# An antibody Fv against the chaperone FliS

FliS, here from Bacillota, is a flagellar secretion chaperone that keeps flagellin from assembling prematurely inside the cell. The site is a mostly helical surface with an adjoining loop, and it mixes hydrophobic and charged side chains.

Target sequence: MAPNNAYAQYRENSVYTAAPEDLMLMLYNGLVKFLMQAQMSICDKRIEKAGECIIKAQDIISEFRYTLDRKYEISCQLDLLYDYMHRRLVEANIKKDEEIVKEILGHAKELRDTWENASKLAKQQQKKSADTQMAK

Starting Fv: VH: QVQLVQSGAEVKKPGASVKVSCKASGYTFRKYLINWVRQAPGQGLEWMGWIDPKFGLTDYAQKVQGRVTMTADTSTSTAYMDLRSLRSDDTAVYYCARSPRYRSYSGLDVWGQGTTVTVSS VL: DIVMTQTPLSLSVTPGQPASISCKSSQSLIDLFGVNALYWYLQKPGQPPQLLIYEGLNRASGVPDRFSGSGSGTDFTLKISRVEAEDVGIYYCMQELFIPLTFGQGTKVEIK

Backbone model:
Amino acid sequence: MAPNNAYAQYRENSVYTAAPEDLMLMLYNGLVKFLMQAQMSICDKRIEKAGECIIKAQDIISEFRYTLDRKYEISCQLDLLYDYMHRRLVEANIKKDEEIVKEILGHAKELRDTWENASKLAKQQQKKSADTQMAK
Amino acid sequence: QVQLVQSGAEVKKPGASVKVSCKASGYTFRKYLINWVRQAPGQGLEWMGWIDPKFGLTDYAQKVQGRVTMTADTSTSTAYMDLRSLRSDDTAVYYCARSPRYRSYSGLDVWGQGTTVTVSS
Amino acid sequence: DIVMTQTPLSLSVTPGQPASISCKSSQSLIDLFGVNALYWYLQKPGQPPQLLIYEGLNRASGVPDRFSGSGSGTDFTLKISRVEAEDVGIYYCMQELFIPLTFGQGTKVEIK
Repeated sequence: MAPNNAYAQYRENSVYTAAPEDLMLMLYNGLVKFLMQAQMSICDKRIEKAGECIIKAQDIISEFRYTLDRKYEISCQLDLLYDYMHRRLVEANIKKDEEIVKEILGHAKELRDTWENASKLAKQQQKKSADTQMAK
Repeated sequence: QVQLVQSGAEVKKPGASVKVSCKASGYTFRKYLINWVRQAPGQGLEWMGWIDPKFGLTDYAQKVQGRVTMTADTSTSTAYMDLRSLRSDDTAVYYCARSPRYRSYSGLDVWGQGTTVTVSS
Repeated sequence: DIVMTQTPLSLSVTPGQPASISCKSSQSLIDLFGVNALYWYLQKPGQPPQLLIYEGLNRASGVPDRFSGSGSGTDFTLKISRVEAEDVGIYYCMQELFIPLTFGQGTKVEIK
């Protein structure tokens, strides 16, 4: 029997919600990058560039929220934080307010650092397993 | 059906730049990463980096960091790899290859035909 | 970087005879879902690599059942039960657990 739609959706959603550690880190670094570029663009009065960067940051935040809703129940605080960041960035884009961008950049850096530390622990755990196998 | 078609062979002098294109067809471009892998004559395969076309985000191998720029144009379903400050040891066949944006079960499942870049004085 | 080590680097095989290629990784390739992020490719002369085996043991679409993958963690094997003329080329293992993606050195398979 060929795989049904439910199985295909589960595999696709599992891959999407459980993206490889390095892909998730790339997305967090991208969020930080676009927010930094937005802040600099506002300071330099490059309004069109600032808007583009804010929209890209918002799209990444939406990707994270979509992943949370698809995989399993995620802490309400994480979803509320992502929603807050998105709404504040709407205001930042309307007002071209670099202080709002700076606030959200702070949150983005904390999220990225948390993910990076979790990734380092996972990589250390896999290295310990390989060293044990080689010690035989 | 699913296909990656690359630009033609290039001959360059040391210090020049090369930009290789990779046009995708037969699938939803934004759902896959585009990887770049090169193969020097008589040598094995070396991953250079990847791009997520949905966000324009990249990671590069340490060896080429600072000399490479990977871009993607979703309106034309085309990825590009621009390698600068060419050296003779950059002489290789350059491949583009797709992988799913999310955890892959298939890996690098579709490859372009390769683009030969020759760097000589 | 995860180092992928293939042995042997070269095989000369009488048609119809089996072949076996070993791939060893410098660390476990088992991901968070218990799946080995290990892949086998065949590069025929003058062609790009083509996927043979994904996730260590599954044949890609259109790949003959004389090809089989086995192993887990750090030790993987590709077997060809009966080598045919069309199987000539260089075989690579690759890991997709962590970037940079890394390949084994390649195993050249020839018909003698």

All structures here are modeled, and the effects on binding are estimates that no experiment has tested. Numbering runs sequentially along each chain, without an antibody numbering scheme. Antibody residues carry VH or VL, and all others belong to FliS. Each candidate is built on and compared with the baseline, the best design so far.

## CDR-H3 and the light-chain loops

What does VH Arg103Pro do, given that this CDR-H3 arginine only grazes FliS Ala18, Ala19 and Pro20?

Result: The mutation is predicted to be severely damaging and is dropped. The Fv has no reliable placement on FliS. Proline may distort the loop, or the arginine may matter more than its faint contacts suggest.

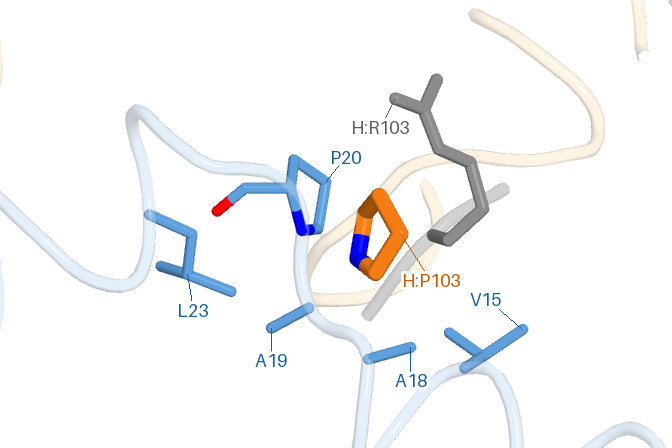
VH Arg103Pro is laid onto the baseline pose, with the old side chain gray, the new one orange, and FliS residues including Ala18, Ala19 and Pro20 blue. Only one of the repeated predictions is pictured each time, with dashes for its possible hydrogen bonds; some don't hold up in repeat predictions, and the text doesn't count them.

How does VL Leu32Gly fare, removing a CDR-L1 side chain with no lasting contact to FliS?

Result: It scores above the starting design and becomes the baseline. Glycine makes no regular contact either, so the contacts do not explain the gain.

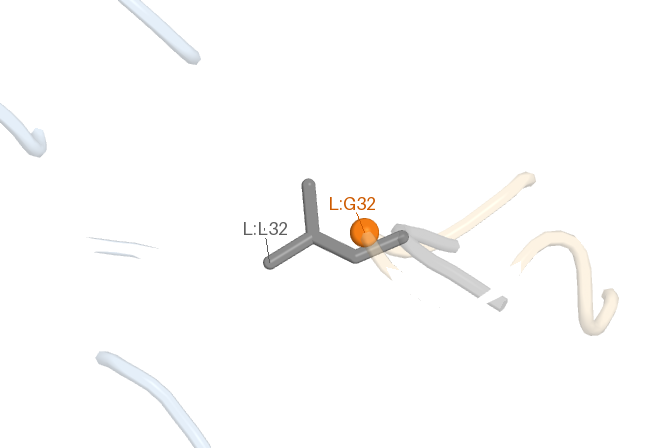
VL Leu32Gly is shown with no FliS residue close enough to draw.

What follows from VH Arg101Met, where the CDR-H3 arginine forms a salt bridge with FliS Glu63?

Result: Predicted binding is weaker, and the arginine stays. Methionine only brushes FliS Ala19, Pro20 and Leu23. Elsewhere, VH Phe55 gains contact with Phe34 and VL Phe33 with Ala18, while VL Thr74 leaves Ala130. The new packing apparently cannot replace the charge pair.

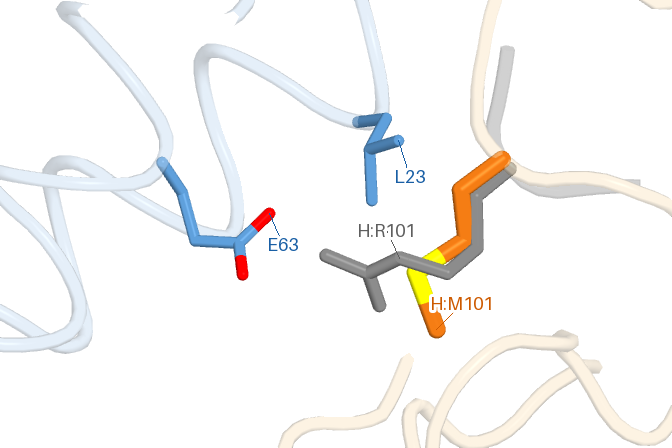
VH Arg101Met appears beside FliS Leu23 and Glu63.

Does VL Leu57Ser matter, at a CDR-L2 leucine that makes no consistent contact with the target?

Result: It ranks about level with the baseline and is not kept. Serine also stays clear of FliS, which probably explains the indifference.

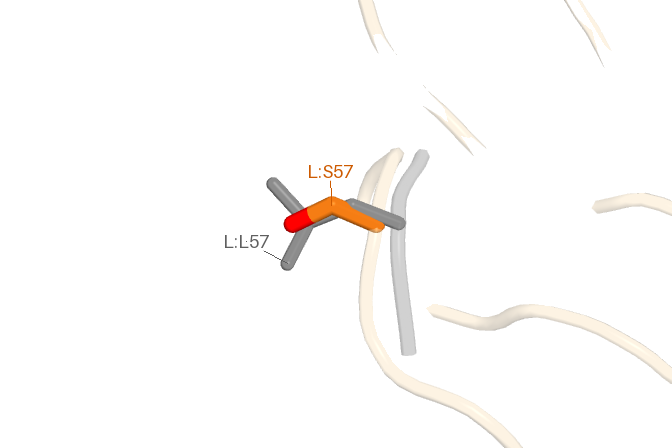
VL Leu57Ser is drawn without any nearby FliS residue.

What about VH Arg103Leu? In the present baseline, the arginine hydrogen-bonds to the backbone of FliS Thr17, rests against Ala18 and shares a backbone-to-backbone hydrogen bond with it.

Result: The candidate ranks far lower and is discarded, with no dependable binding arrangement. Leucine, unlike proline, keeps a normal backbone, so the two results suggest that arginine's polarity or reach matters here.

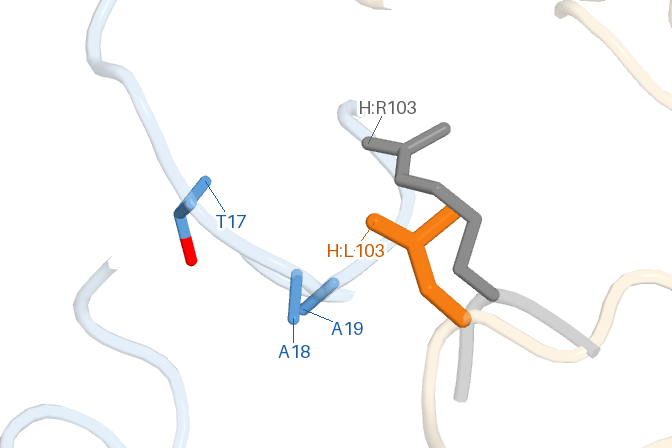
VH Arg103Leu is shown with FliS Thr17, Ala18 and Ala19.

How does VH Arg101Tyr compare, putting an aromatic ring in place of the arginine paired with FliS Glu63?

Result: It is predicted to diminish binding sharply, and the baseline stands. No convincing complex emerges. Like methionine, tyrosine lacks the positive charge, and its rigid ring may also be harder to accommodate.

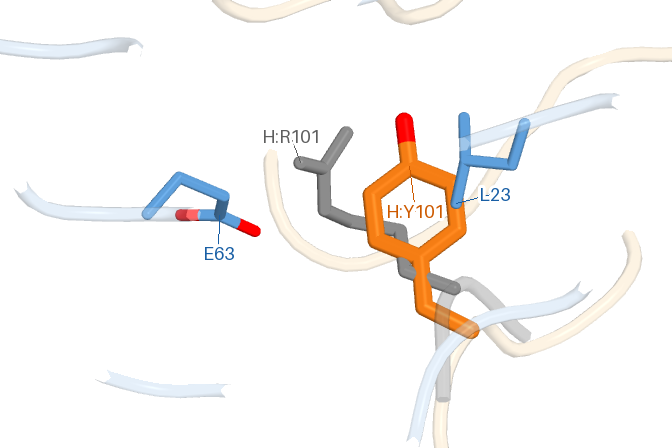
VH Arg101Tyr is overlaid on the baseline pose near FliS Leu23 and Glu63.

What happens with VL Ile99Leu, where the CDR-L3 isoleucine lies against FliS Asp22 and hydrogen-bonds to it through its own backbone?

Result: The swap is predicted to be tolerated, with no clear gain, and is not adopted. Leucine keeps both interactions, and VH Trp50 picks up FliS Met26. A backbone bond plausibly works with either isomer.

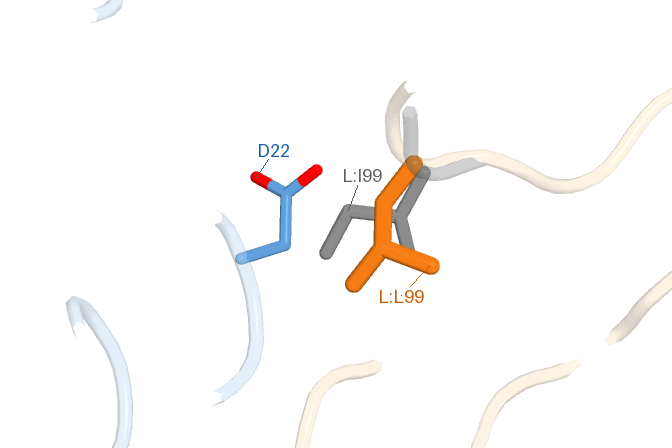
VL Ile99Leu sits next to FliS Asp22.

## CDR-H2 and CDR-L1 along the helices

What is the effect of VH Leu57Lys, at a CDR-H2 leucine nestled among FliS Met26, Leu27, Gly30 and Phe34?

Result: It scores far below the baseline and is rejected. The Fv cannot be placed with confidence, possibly because a long, charged side chain fits this nonpolar patch poorly.

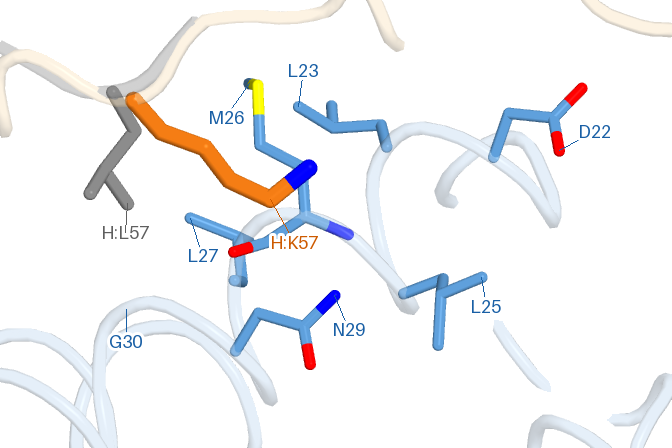
VH Leu57Lys is superimposed on the baseline pose among FliS residues including Met26, Leu27 and Gly30.

How does VL Ser28Gly fare, when the CDR-L1 serine only skims FliS Gln126 and Ala130?

Result: Predicted binding is essentially unchanged, and serine stays. Glycine skims the same residues, suggesting that the side chain contributes little in this baseline.

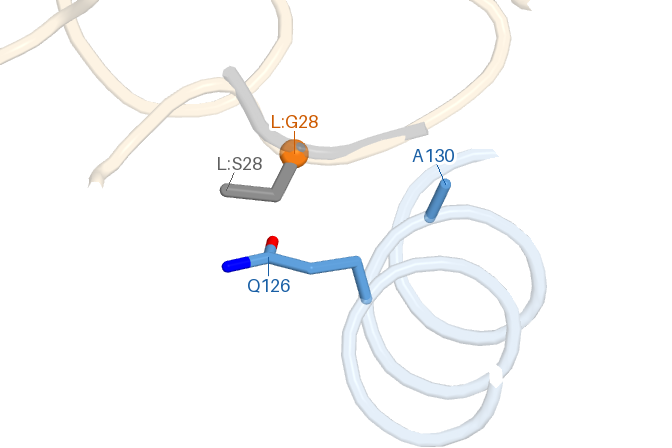
VL Ser28Gly appears with FliS Gln126 and Ala130.

What does VH Leu57Ile do, exchanging the leucine against FliS Met26, Leu27, Gly30 and Phe34 for its isomer?

Result: Predicted binding is far weaker, so leucine remains. No trustworthy pose is found. Hydrophobicity alone appears insufficient: isoleucine branches closer to the backbone, which may spoil the fit or the loop's shape.

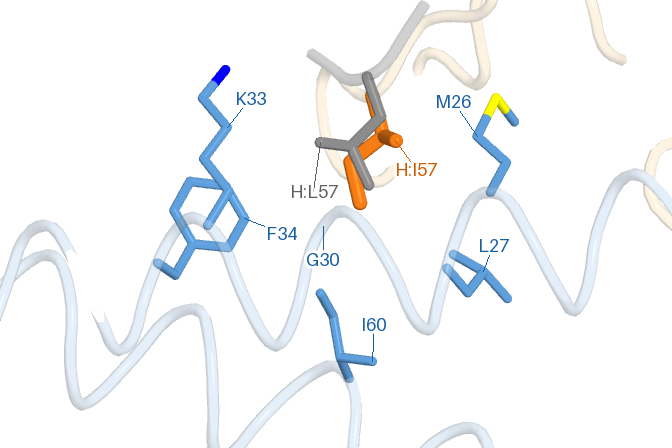
VH Leu57Ile is shown among FliS residues including Met26, Leu27, Gly30 and Phe34.

What comes of VH Lys54Arg, where the CDR-H2 lysine forms a salt bridge with FliS Glu63?

Result: The candidate ranks alongside the baseline, which is retained. Arginine makes the same bridge, so either positive side chain seems to serve.

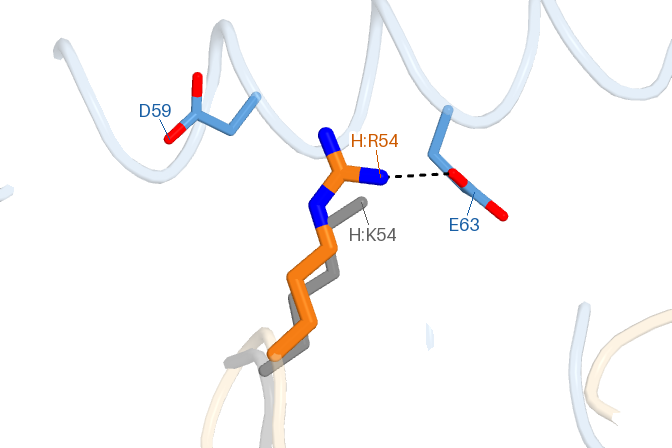
VH Lys54Arg is drawn with FliS Asp59 and Glu63.

Does VH Thr58Asp make a difference, at a CDR-H2 threonine in marginal contact with FliS Met26?

Result: It scores about the same and is left out. Aspartate touches Met26 just as lightly, while VL Phe33 gains FliS Val15 and VH Asp59 loses Met26. The position is probably too peripheral for the charge to matter.

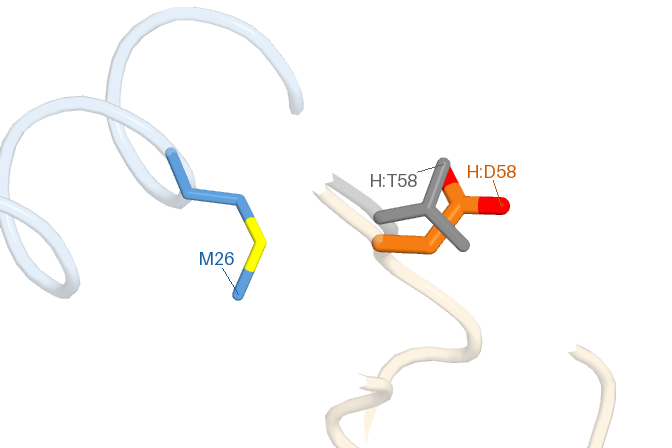
VH Thr58Asp lies near FliS Met26.

How does VH Asp52Tyr compare, replacing a CDR-H2 aspartate that rests on FliS Met26?

Result: It is predicted to boost binding and joins VL Leu32Gly in the baseline. Tyrosine lies against FliS Leu23, Met26, Leu27 and Glu63, and hydrogen-bonds to Glu63. Met26 also gains contact with VH Trp50 and loses it with VH Asp59. The ring likely suits this hydrophobic surface better than a carboxylate, while the hydroxyl suits its acidic edge.

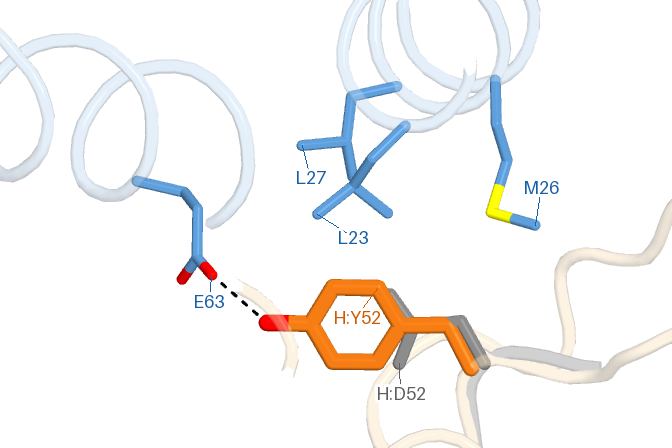
VH Asp52Tyr is shown with FliS Leu23, Met26, Leu27 and Glu63.

## The periphery at CDR-L2 and CDR-H3

What does VL Leu57Ser do in this baseline, where the leucine still has no persistent contact with FliS?

Result: It is again predicted to be tolerated without benefit, and is not carried forward. Serine remains out of contact. VH Arg103 loses its hydrogen bond to the FliS Thr17 backbone and VL Phe98 its contact with Glu21, suggesting that neither interaction is decisive here.

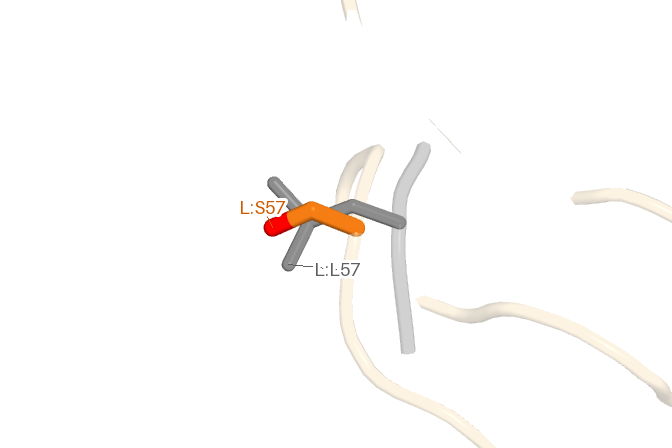
VL Leu57Ser appears with no FliS residue within drawing range.

What follows from VH Tyr105Arg, at a CDR-H3 tyrosine with no stable hold on the target?

Result: The mutation is predicted to be advantageous and enters the baseline. Arginine settles against FliS Pro20, while VH Arg103 loses a hydrogen bond to the Ala19 backbone. No new salt bridge appears, so the benefit may come from a long, flexible side chain reaching the proline ring.

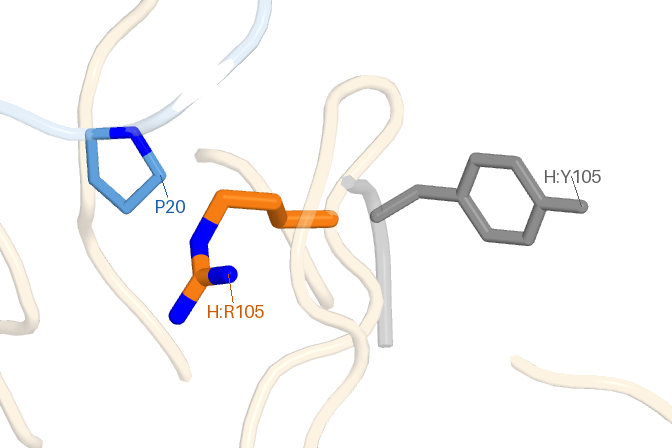
VH Tyr105Arg is drawn beside FliS Pro20.

## The whole interface

The best design combines VL Leu32Gly, VH Asp52Tyr and VH Tyr105Arg. It ranks far higher than the start, and its interface is predicted with confidence.

Final Fv: VH: QVQLVQSGAEVKKPGASVKVSCKASGYTFRKYLINWVRQAPGQGLEWMGWIYPKFGLTDYAQKVQGRVTMTADTSTSTAYMDLRSLRSDDTAVYYCARSPRYRSRSGLDVWGQGTTVTVSS VL: DIVMTQTPLSLSVTPGQPASISCKSSQSLIDGFGVNALYWYLQKPGQPPQLLIYEGLNRASGVPDRFSGSGSGTDFTLKISRVEAEDVGIYYCMQELFIPLTFGQGTKVEIK

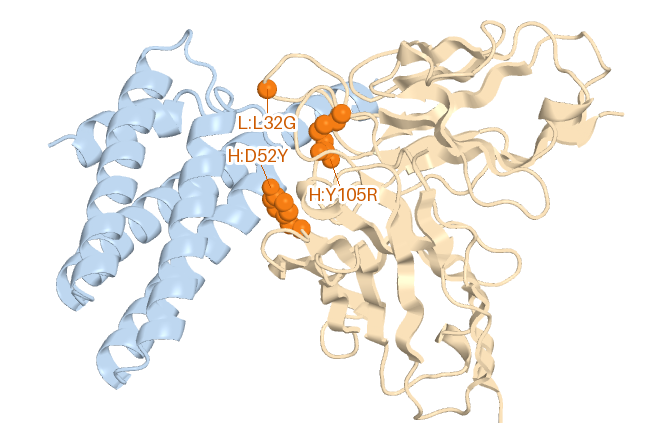
The final complex shows FliS in pale blue and the Fv in pale orange, with side chains that differ from the start as orange spheres.

The predictions favor close hydrophobic packing over FliS Leu23, Met26, Leu27 and Phe34, supplied by aromatic VH Trp50, VH Tyr52 and VH Phe55 together with VH Leu57. At FliS Glu63 they favor positive charges, from VH Arg101 and a lysine or arginine at VH position 54, alongside hydrogen bonds from VH Tyr52 and VH Tyr102. Along the target's loop, VH Arg103 and VH Arg105 are preferred.

The light chain adds backbone hydrogen bonds from VL Ile30 to FliS Gln126 and from VL Ile99 to Asp22. It accepts the substitutions tried, and glycine is favored over leucine at VL position 32 for unclear reasons.

The predictions argue against trading VH Arg101 or VH Arg103 for uncharged residues, and against changing the charge or even the branching of VH Leu57.